Designing an antibody against an Actinomycetes excisionase

This mostly helical site on the Actinomycetes excisionase mixes tryptophans and aliphatic side chains with charged ones. A binder has to cover the greasy surface while leaving nearby charges either paired or in water. All structures and binding changes here are a computational model's predictions, not laboratory observations.

Target sequence: MGPDDKLLTPAELAEWRGTTIRSLAQERYMGRGPKFLKLGTRTVRYRVKDVREWLDESTRTITEG

Starting antibody Fv: VH: QVQLVQSGAEVKKPGASVKVSCKASGYTFTRFDMHWVRQAPGQGLEWMGYILPLLYMAKYNEKFKGKATMTSDTSASTAYMELSSLRSDDTAVYYCARSKFNRSGMDYWGQGTTVTVSS VL: DIVMTQSPSTLSASVGDRVTITCKASQSSGNNLAWYQQKPGKAPKLLISDDNKLQSGVPSRFSGSGSGTEFTLTISSLQPDDFATYFCQQRYGNRWTFGQGTKLEIK

In silico complex, binder last:
Amino acid sequence: MGPDDKLLTPAELAEWRGTTIRSLAQERYMGRGPKFLKLGTRTVRYRVKDVREWLDESTRTITEG
Amino acid sequence: QVQLVQSGAEVKKPGASVKVSCKASGYTFTRFDMHWVRQAPGQGLEWMGYILPLLYMAKYNEKFKGKATMTSDTSASTAYMELSSLRSDDTAVYYCARSKFNRSGMDYWGQGTTVTVSS
Amino acid sequence: DIVMTQSPSTLSASVGDRVTITCKASQSSGNNLAWYQQKPGKAPKLLISDDNKLQSGVPSRFSGSGSGTEFTLTISSLQPDDFATYFCQQRYGNRWTFGQGTKLEIK
Repeated sequence: MGPDDKLLTPAELAEWRGTTIRSLAQERYMGRGPKFLKLGTRTVRYRVKDVREWLDESTRTITEG
Repeated sequence: QVQLVQSGAEVKKPGASVKVSCKASGYTFTRFDMHWVRQAPGQGLEWMGYILPLLYMAKYNEKFKGKATMTSDTSASTAYMELSSLRSDDTAVYYCARSKFNRSGMDYWGQGTTVTVSS
Repeated sequence: DIVMTQSPSTLSASVGDRVTITCKASQSSGNNLAWYQQKPGKAPKLLISDDNKLQSGVPSRFSGSGSGTEFTLTISSLQPDDFATYFCQQRYGNRWTFGQGTKLEIK
């Protein structure tokens, strides 16, 4: 399993981002934040690659000025 | 008691490479990002880049692309920086320092690793 | 390229003085400026983050102000422990840049 296929829990992502699991859930409802996976009935996971893409997109405002 | 402990001083000849380590303790390693900052003798601070351990991702100051390689080992809570093709002007103290995502400021610093490149 | 310019480069002052160090950024970054103190042979110490947030354990005589492209570190009443070199640092997206430093010396 390569890094791109690693899955993060909402708790892990929230801790790194300095936010809450609830805030991440609100982002998902609003169509914001990284792409996510629904696994089964209520399990949410984030692929590392999708978080990287989200991060790169969020930082591009510098290059466009 | 957050602590960043770096590997010891190195003396190298031009053309060699060096790998500096920075072992973190007192916090969950993947919750923070790790920077490398250099300071040549009598000079100011120069940001080299950082690694995001949770995402297996490094970002570099353009000046150091091809010179520095930044990696981490999450199971060892350790960040690494390797410098290649050393020159005398790479002589400096190299610091690791952590930051929170999307915050300014590096709140904890390692003690520094002196790398001396002598001709 | 982001350039951080500190002024003055060297500042001589006496204990009890109010001192001001200015940092100018070539681009605005909002809430992304930090100030550090460094003493000889030691790692830098974070004093202020996010333009004006004083770090835990840092004396209240230190304050940060400013916005946009111009920022100021103020020491309201200089103490002997405050003679050091000070750096500003801006974060702009995934790029981090230090100013050249200001050496604060005893007059």

Numbering runs sequentially along each chain rather than following an antibody scheme, and binder residues are marked heavy or light. Each variant is compared with the parent sequence, meaning the best design up to that point.

Q: What does heavy F101Y + light N94R do to binding?

A: It gives a predicted gain and becomes the parent sequence. In CDR-L3, light N94 has no steady partner, whereas the longer, positive arginine reaches target L55, forms a salt bridge with D56 and hydrogen-bonds to T59. In CDR-H3, tyrosine keeps phenylalanine's contacts with target W16, R17 and L55, but not W54.

Elsewhere, heavy K100 gains a hydrogen bond to the target E15 backbone, heavy L52 eases off target W16, and heavy K59 loses its salt bridge to target D56. The arginine plausibly helps, but the two mutations are not separated here.

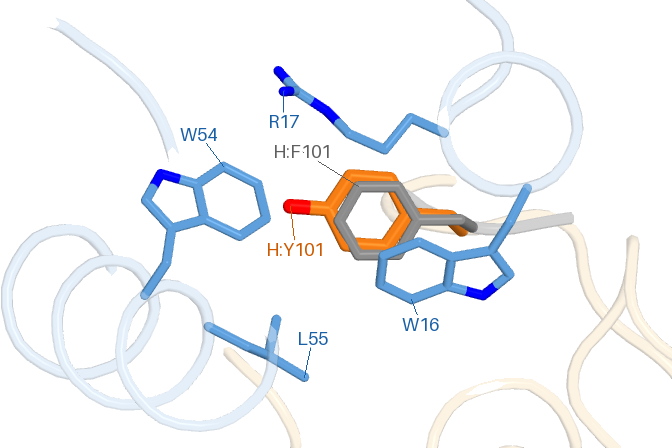
Heavy F101Y, with the old side chain gray, the new one orange, and target W16, R17, W54 and L55 blue. These views use one predicted model apiece and draw its polar contacts as dashes; some don't hold up in repeat predictions, and the text doesn't count them.

Q: How does heavy L54V + Y56H fare in CDR-H2?

A: Computed binding goes down sharply, so the parent sequence stays. Heavy L54 lies against target L8 and W16, and heavy Y56 against target K6 and V48, with a backbone hydrogen bond to R52. The variant cannot be placed reliably, so it is only an inference that the smaller side chains leave this surface poorly covered.

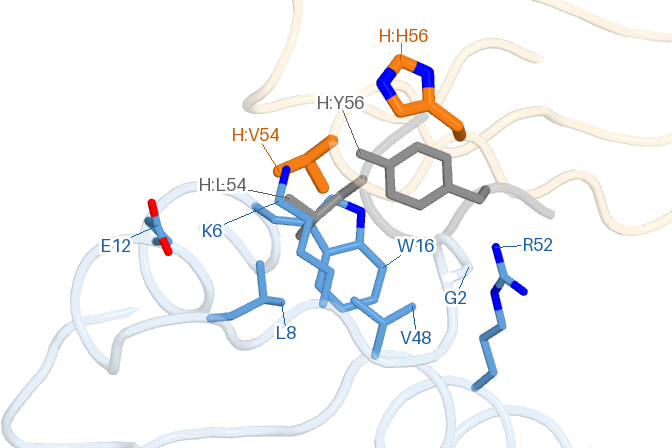
Heavy L54V + Y56H with target K6, L8, W16, V48 and R52.

Q: What follows from light Y92L + R94S?

A: Predicted binding is about the same, and the variant is not kept. Leucine loses the tyrosine's contact with target T63. Serine only grazes target T59, giving up the arginine's packing, hydrogen bond and salt bridge. Heavy K59 pairs with target D56 again, which may compensate.

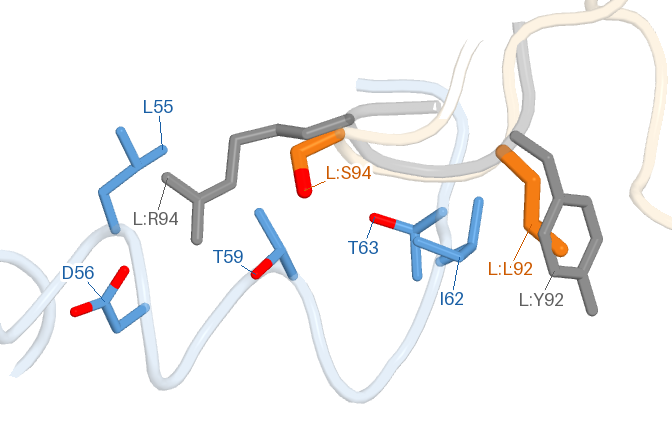
Light Y92L + R94S with target L55, D56, T59 and T63.

Q: What is the effect of heavy Y101T?

A: The variant is predicted to bind far worse and is dropped. Tyrosine spans target W16, R17 and L55, while threonine reaches only W16. Its new hydrogen bond to that tryptophan apparently cannot replace the ring's broad coverage.

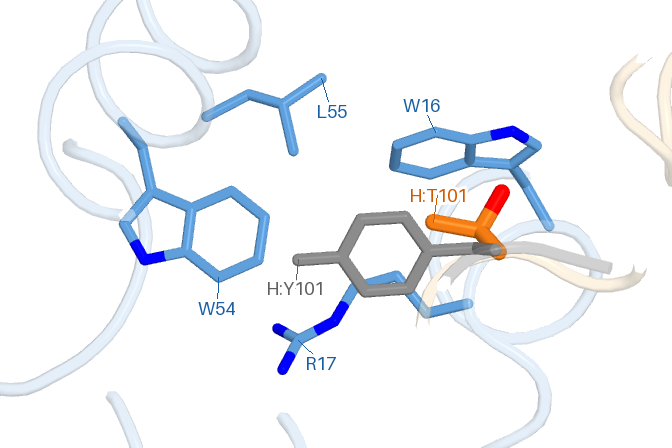
Heavy Y101T with target W16, R17, W54 and L55.

Q: How does heavy L52H, in CDR-H2, compare?

A: It is less likely to bind, by the model, so leucine stays. Histidine sits against target W16 and L55, which leucine only brushes, but the hydrogen bonds from heavy K100 to target E15 and from light R94 to target T59 disappear. A polar ring may suit this greasy spot poorly and unsettle its neighbours.

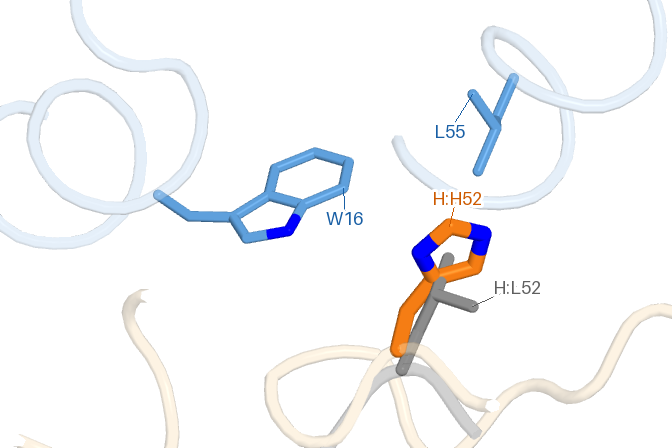
Heavy L52H beside target W16 and L55.

Q: What happens with heavy T30Y + Y101V?

A: There is a large predicted loss, and neither mutation is kept. Heavy T30, in CDR-H1, only skims target W16, whereas heavy Y101 covers target W16, R17 and L55. Losing that ring is a plausible cause, but the variant's placement is uncertain and either mutation could contribute.

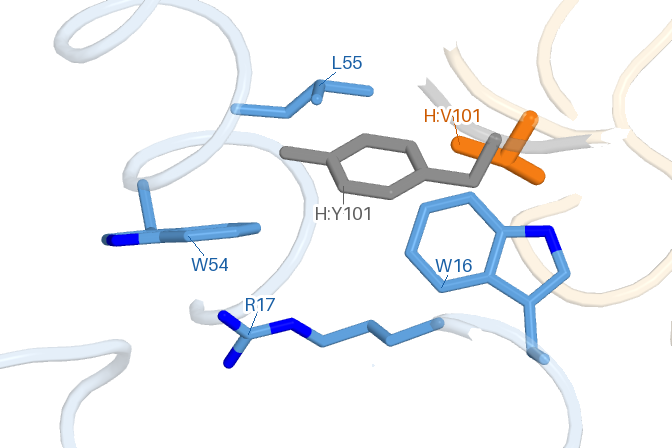
Heavy Y101V with target W16, R17, W54 and L55.

Q: What does heavy L55H + Y101H do?

A: It is predicted to weaken binding greatly and is set aside. Heavy L55, in CDR-H2, nestles against target W16 and V51 and makes a backbone hydrogen bond to R52. Histidine there and at heavy 101 may be too polar for the surface around target W16, though no dependable structure of the variant confirms this.

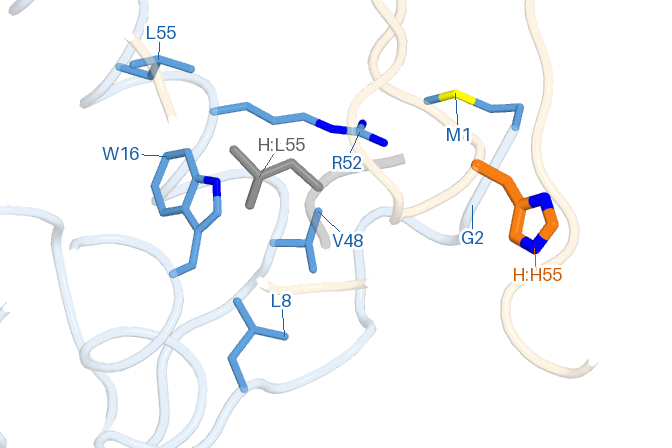
Heavy L55H, laid onto the parent sequence's pose, with target L8, W16, V48, R52 and L55.

Q: How does heavy D33W fare in CDR-H1?

A: Computed binding goes far down, and aspartate stays. Heavy D33 hydrogen-bonds to target W16, and a carboxylate is a good acceptor for an indole NH. Tryptophan removes that acceptor and adds bulk. Either could matter, since the model finds no convincing arrangement for this variant.

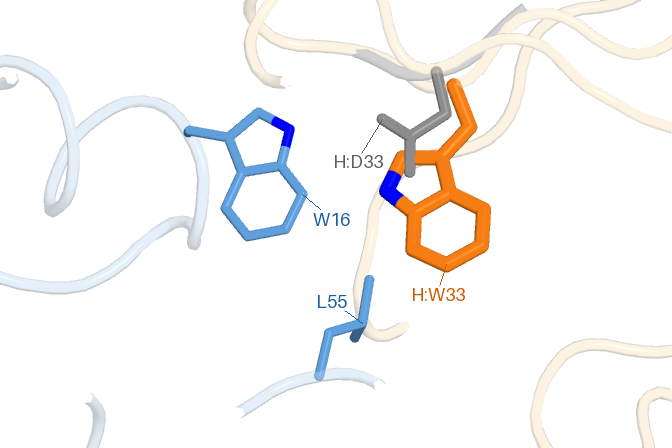
Heavy D33W beside target W16 and L55.

Q: What comes of heavy Y101T + light R95Y?

A: The pair is much less likely to bind, by the model, and is dropped. Threonine again holds target W16 but loses R17 and L55. Light 95, in CDR-L3, makes no steady contact as either residue. Heavy Y101T fares similarly alone, so it probably explains the result.

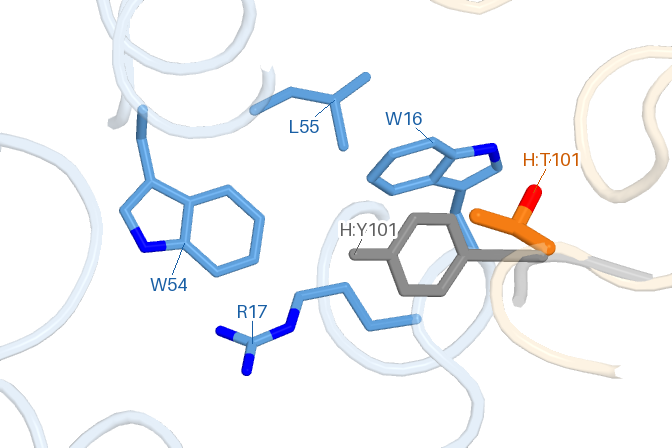
Heavy Y101T among target W16, R17, W54 and L55.

Q: What is the effect of heavy Y101A?

A: A large predicted loss leaves the parent sequence unchanged. Alanine's methyl group still meets target W16, but the tyrosine's contacts with R17 and L55 are gone. As with threonine, touching the tryptophan alone seems insufficient.

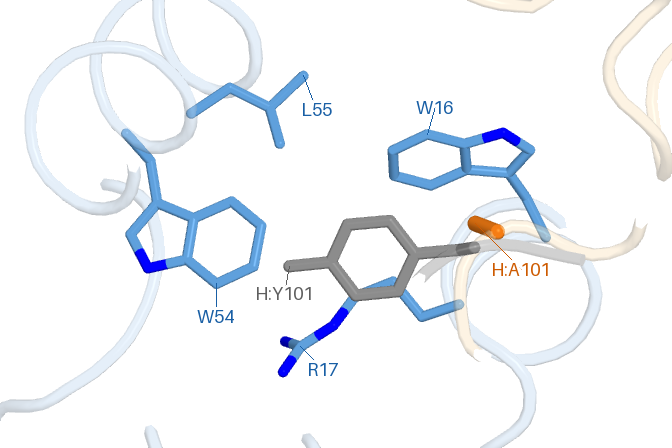
Heavy Y101A with target W16, R17, W54 and L55.

Q: How does heavy L55F + K100E compare?

A: It is predicted to bind far worse and is not kept. Phenylalanine may crowd the space leucine fills beside target W16 and V51. In CDR-H3, glutamate replaces a lysine that hydrogen-bonds to the target E15 backbone, possibly bringing like charges together. Without a trustworthy structure or single mutations, the cause stays open.

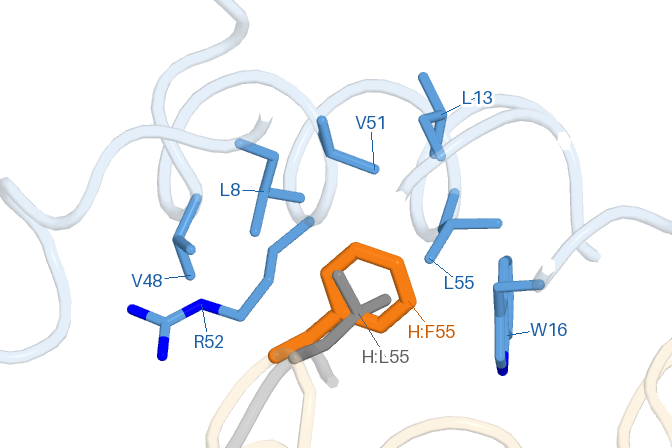
Heavy L55F with target L8, W16, V51, R52 and L55.

Q: What happens with heavy R31H, in CDR-H1?

A: Computed binding goes up, and the mutation joins the parent sequence. Both arginine and histidine rest against target E15, and neither forms a salt bridge with it. The contacts do not explain the gain.

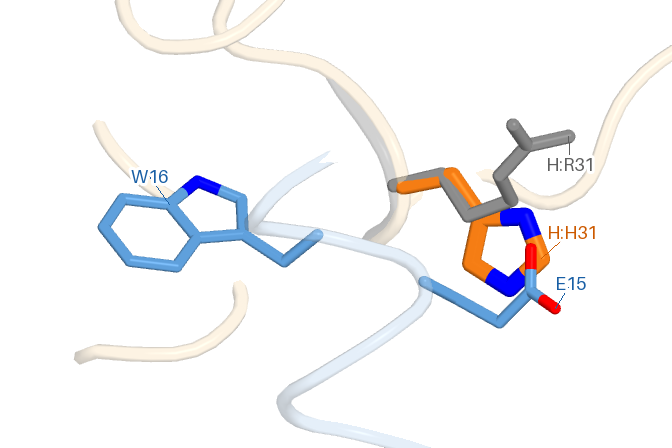
Heavy R31H beside target E15 and W16.

Q: What does heavy Y101I do?

A: It is predicted to weaken binding, so tyrosine stays. In the current parent sequence the ring meets target W16, R17 and W54, and isoleucine keeps W16 and R17. Heavy N102 gains a hydrogen bond to the target G18 backbone, while light R94 loses its bond to target T59. Reaching target R17 may be why the loss is milder than with alanine or threonine.

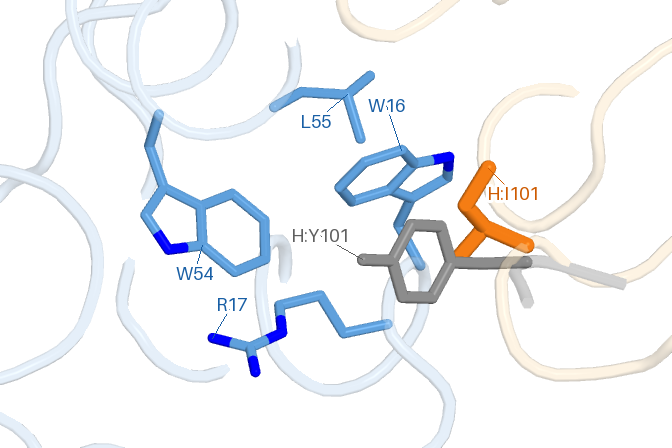
Heavy Y101I with target W16, R17, W54 and L55.

Q: What follows from heavy Y101W?

A: The variant is far less likely to bind, by the model, and is dropped. Tryptophan keeps target W16, R17 and W54 and adds L55, and heavy Y56 gains a hydrogen bond to target K6. These contacts do not account for the loss, although the larger ring may fit only with strain.

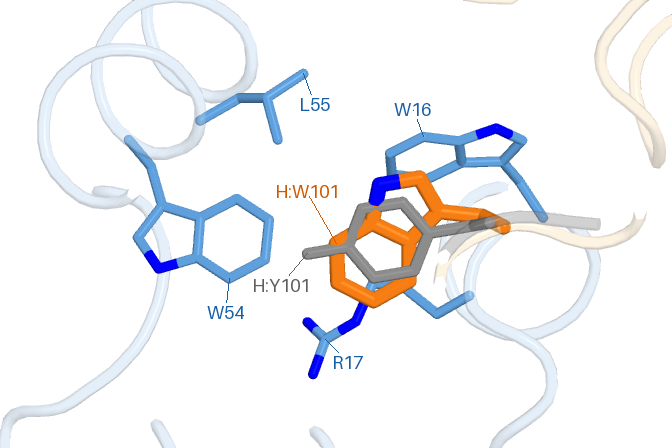
Heavy Y101W with target W16, R17, W54 and L55.

Q: How does light G93N fare in CDR-L3?

A: It is predicted to strengthen binding and is carried forward. Glycine makes only glancing contact with target T59 and I62, whereas asparagine settles against T59. Light R94 also lies against that threonine but loses its hydrogen bond to it. Adding a side chain may give a closer fit along this helix.

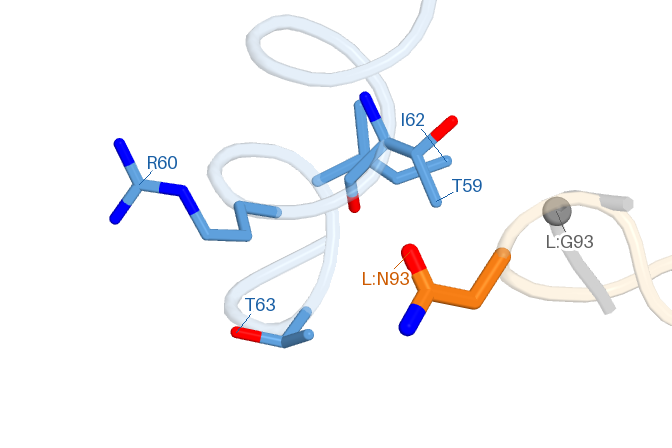
Light G93N with target T59, R60, I62 and T63.

The best design overall carries heavy R31H + F101Y and light G93N + N94R, and is predicted to bind far better than the start, with a confidently modelled interface.

Final sequence: VH: QVQLVQSGAEVKKPGASVKVSCKASGYTFTHFDMHWVRQAPGQGLEWMGYILPLLYMAKYNEKFKGKATMTSDTSASTAYMELSSLRSDDTAVYYCARSKYNRSGMDYWGQGTTVTVSS VL: DIVMTQSPSTLSASVGDRVTITCKASQSSGNNLAWYQQKPGKAPKLLISDDNKLQSGVPSRFSGSGSGTEFTLTISSLQPDDFATYFCQQRYNRRWTFGQGTKLEIK

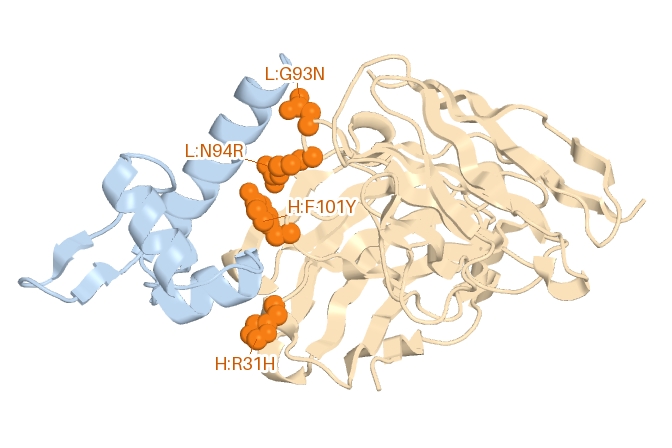
The final complex, with the target pale blue, the binder pale orange and the mutated side chains as orange spheres.

The predictions favor a binder that surrounds target W16. Heavy D33 supplies a small hydrogen-bond acceptor, heavy L54 and L55 give aliphatic packing, and heavy Y101 extends across target R17, W54 and L55. A six-membered aromatic ring appears to suit heavy 101, though tyrosine and phenylalanine are never compared in isolation.

Around this core, heavy Y56 covers target P3 and K6, heavy M57 meets target R52, and heavy H31 and K100 engage target E15. Light N93 is favored over glycine beside target T59. Light R94 pairs with target D56, but it and light Y92 can be replaced together with little predicted change.

The model disfavors small or branched side chains and tryptophan at heavy 101, tryptophan at heavy 33, and histidine at heavy 52. Changes at heavy 54 to 56 and charge reversal at heavy 100 also look risky, although that evidence comes only from paired mutations. Added contact alone does not ensure a predicted gain, so side chains are best matched to the site in size and polarity.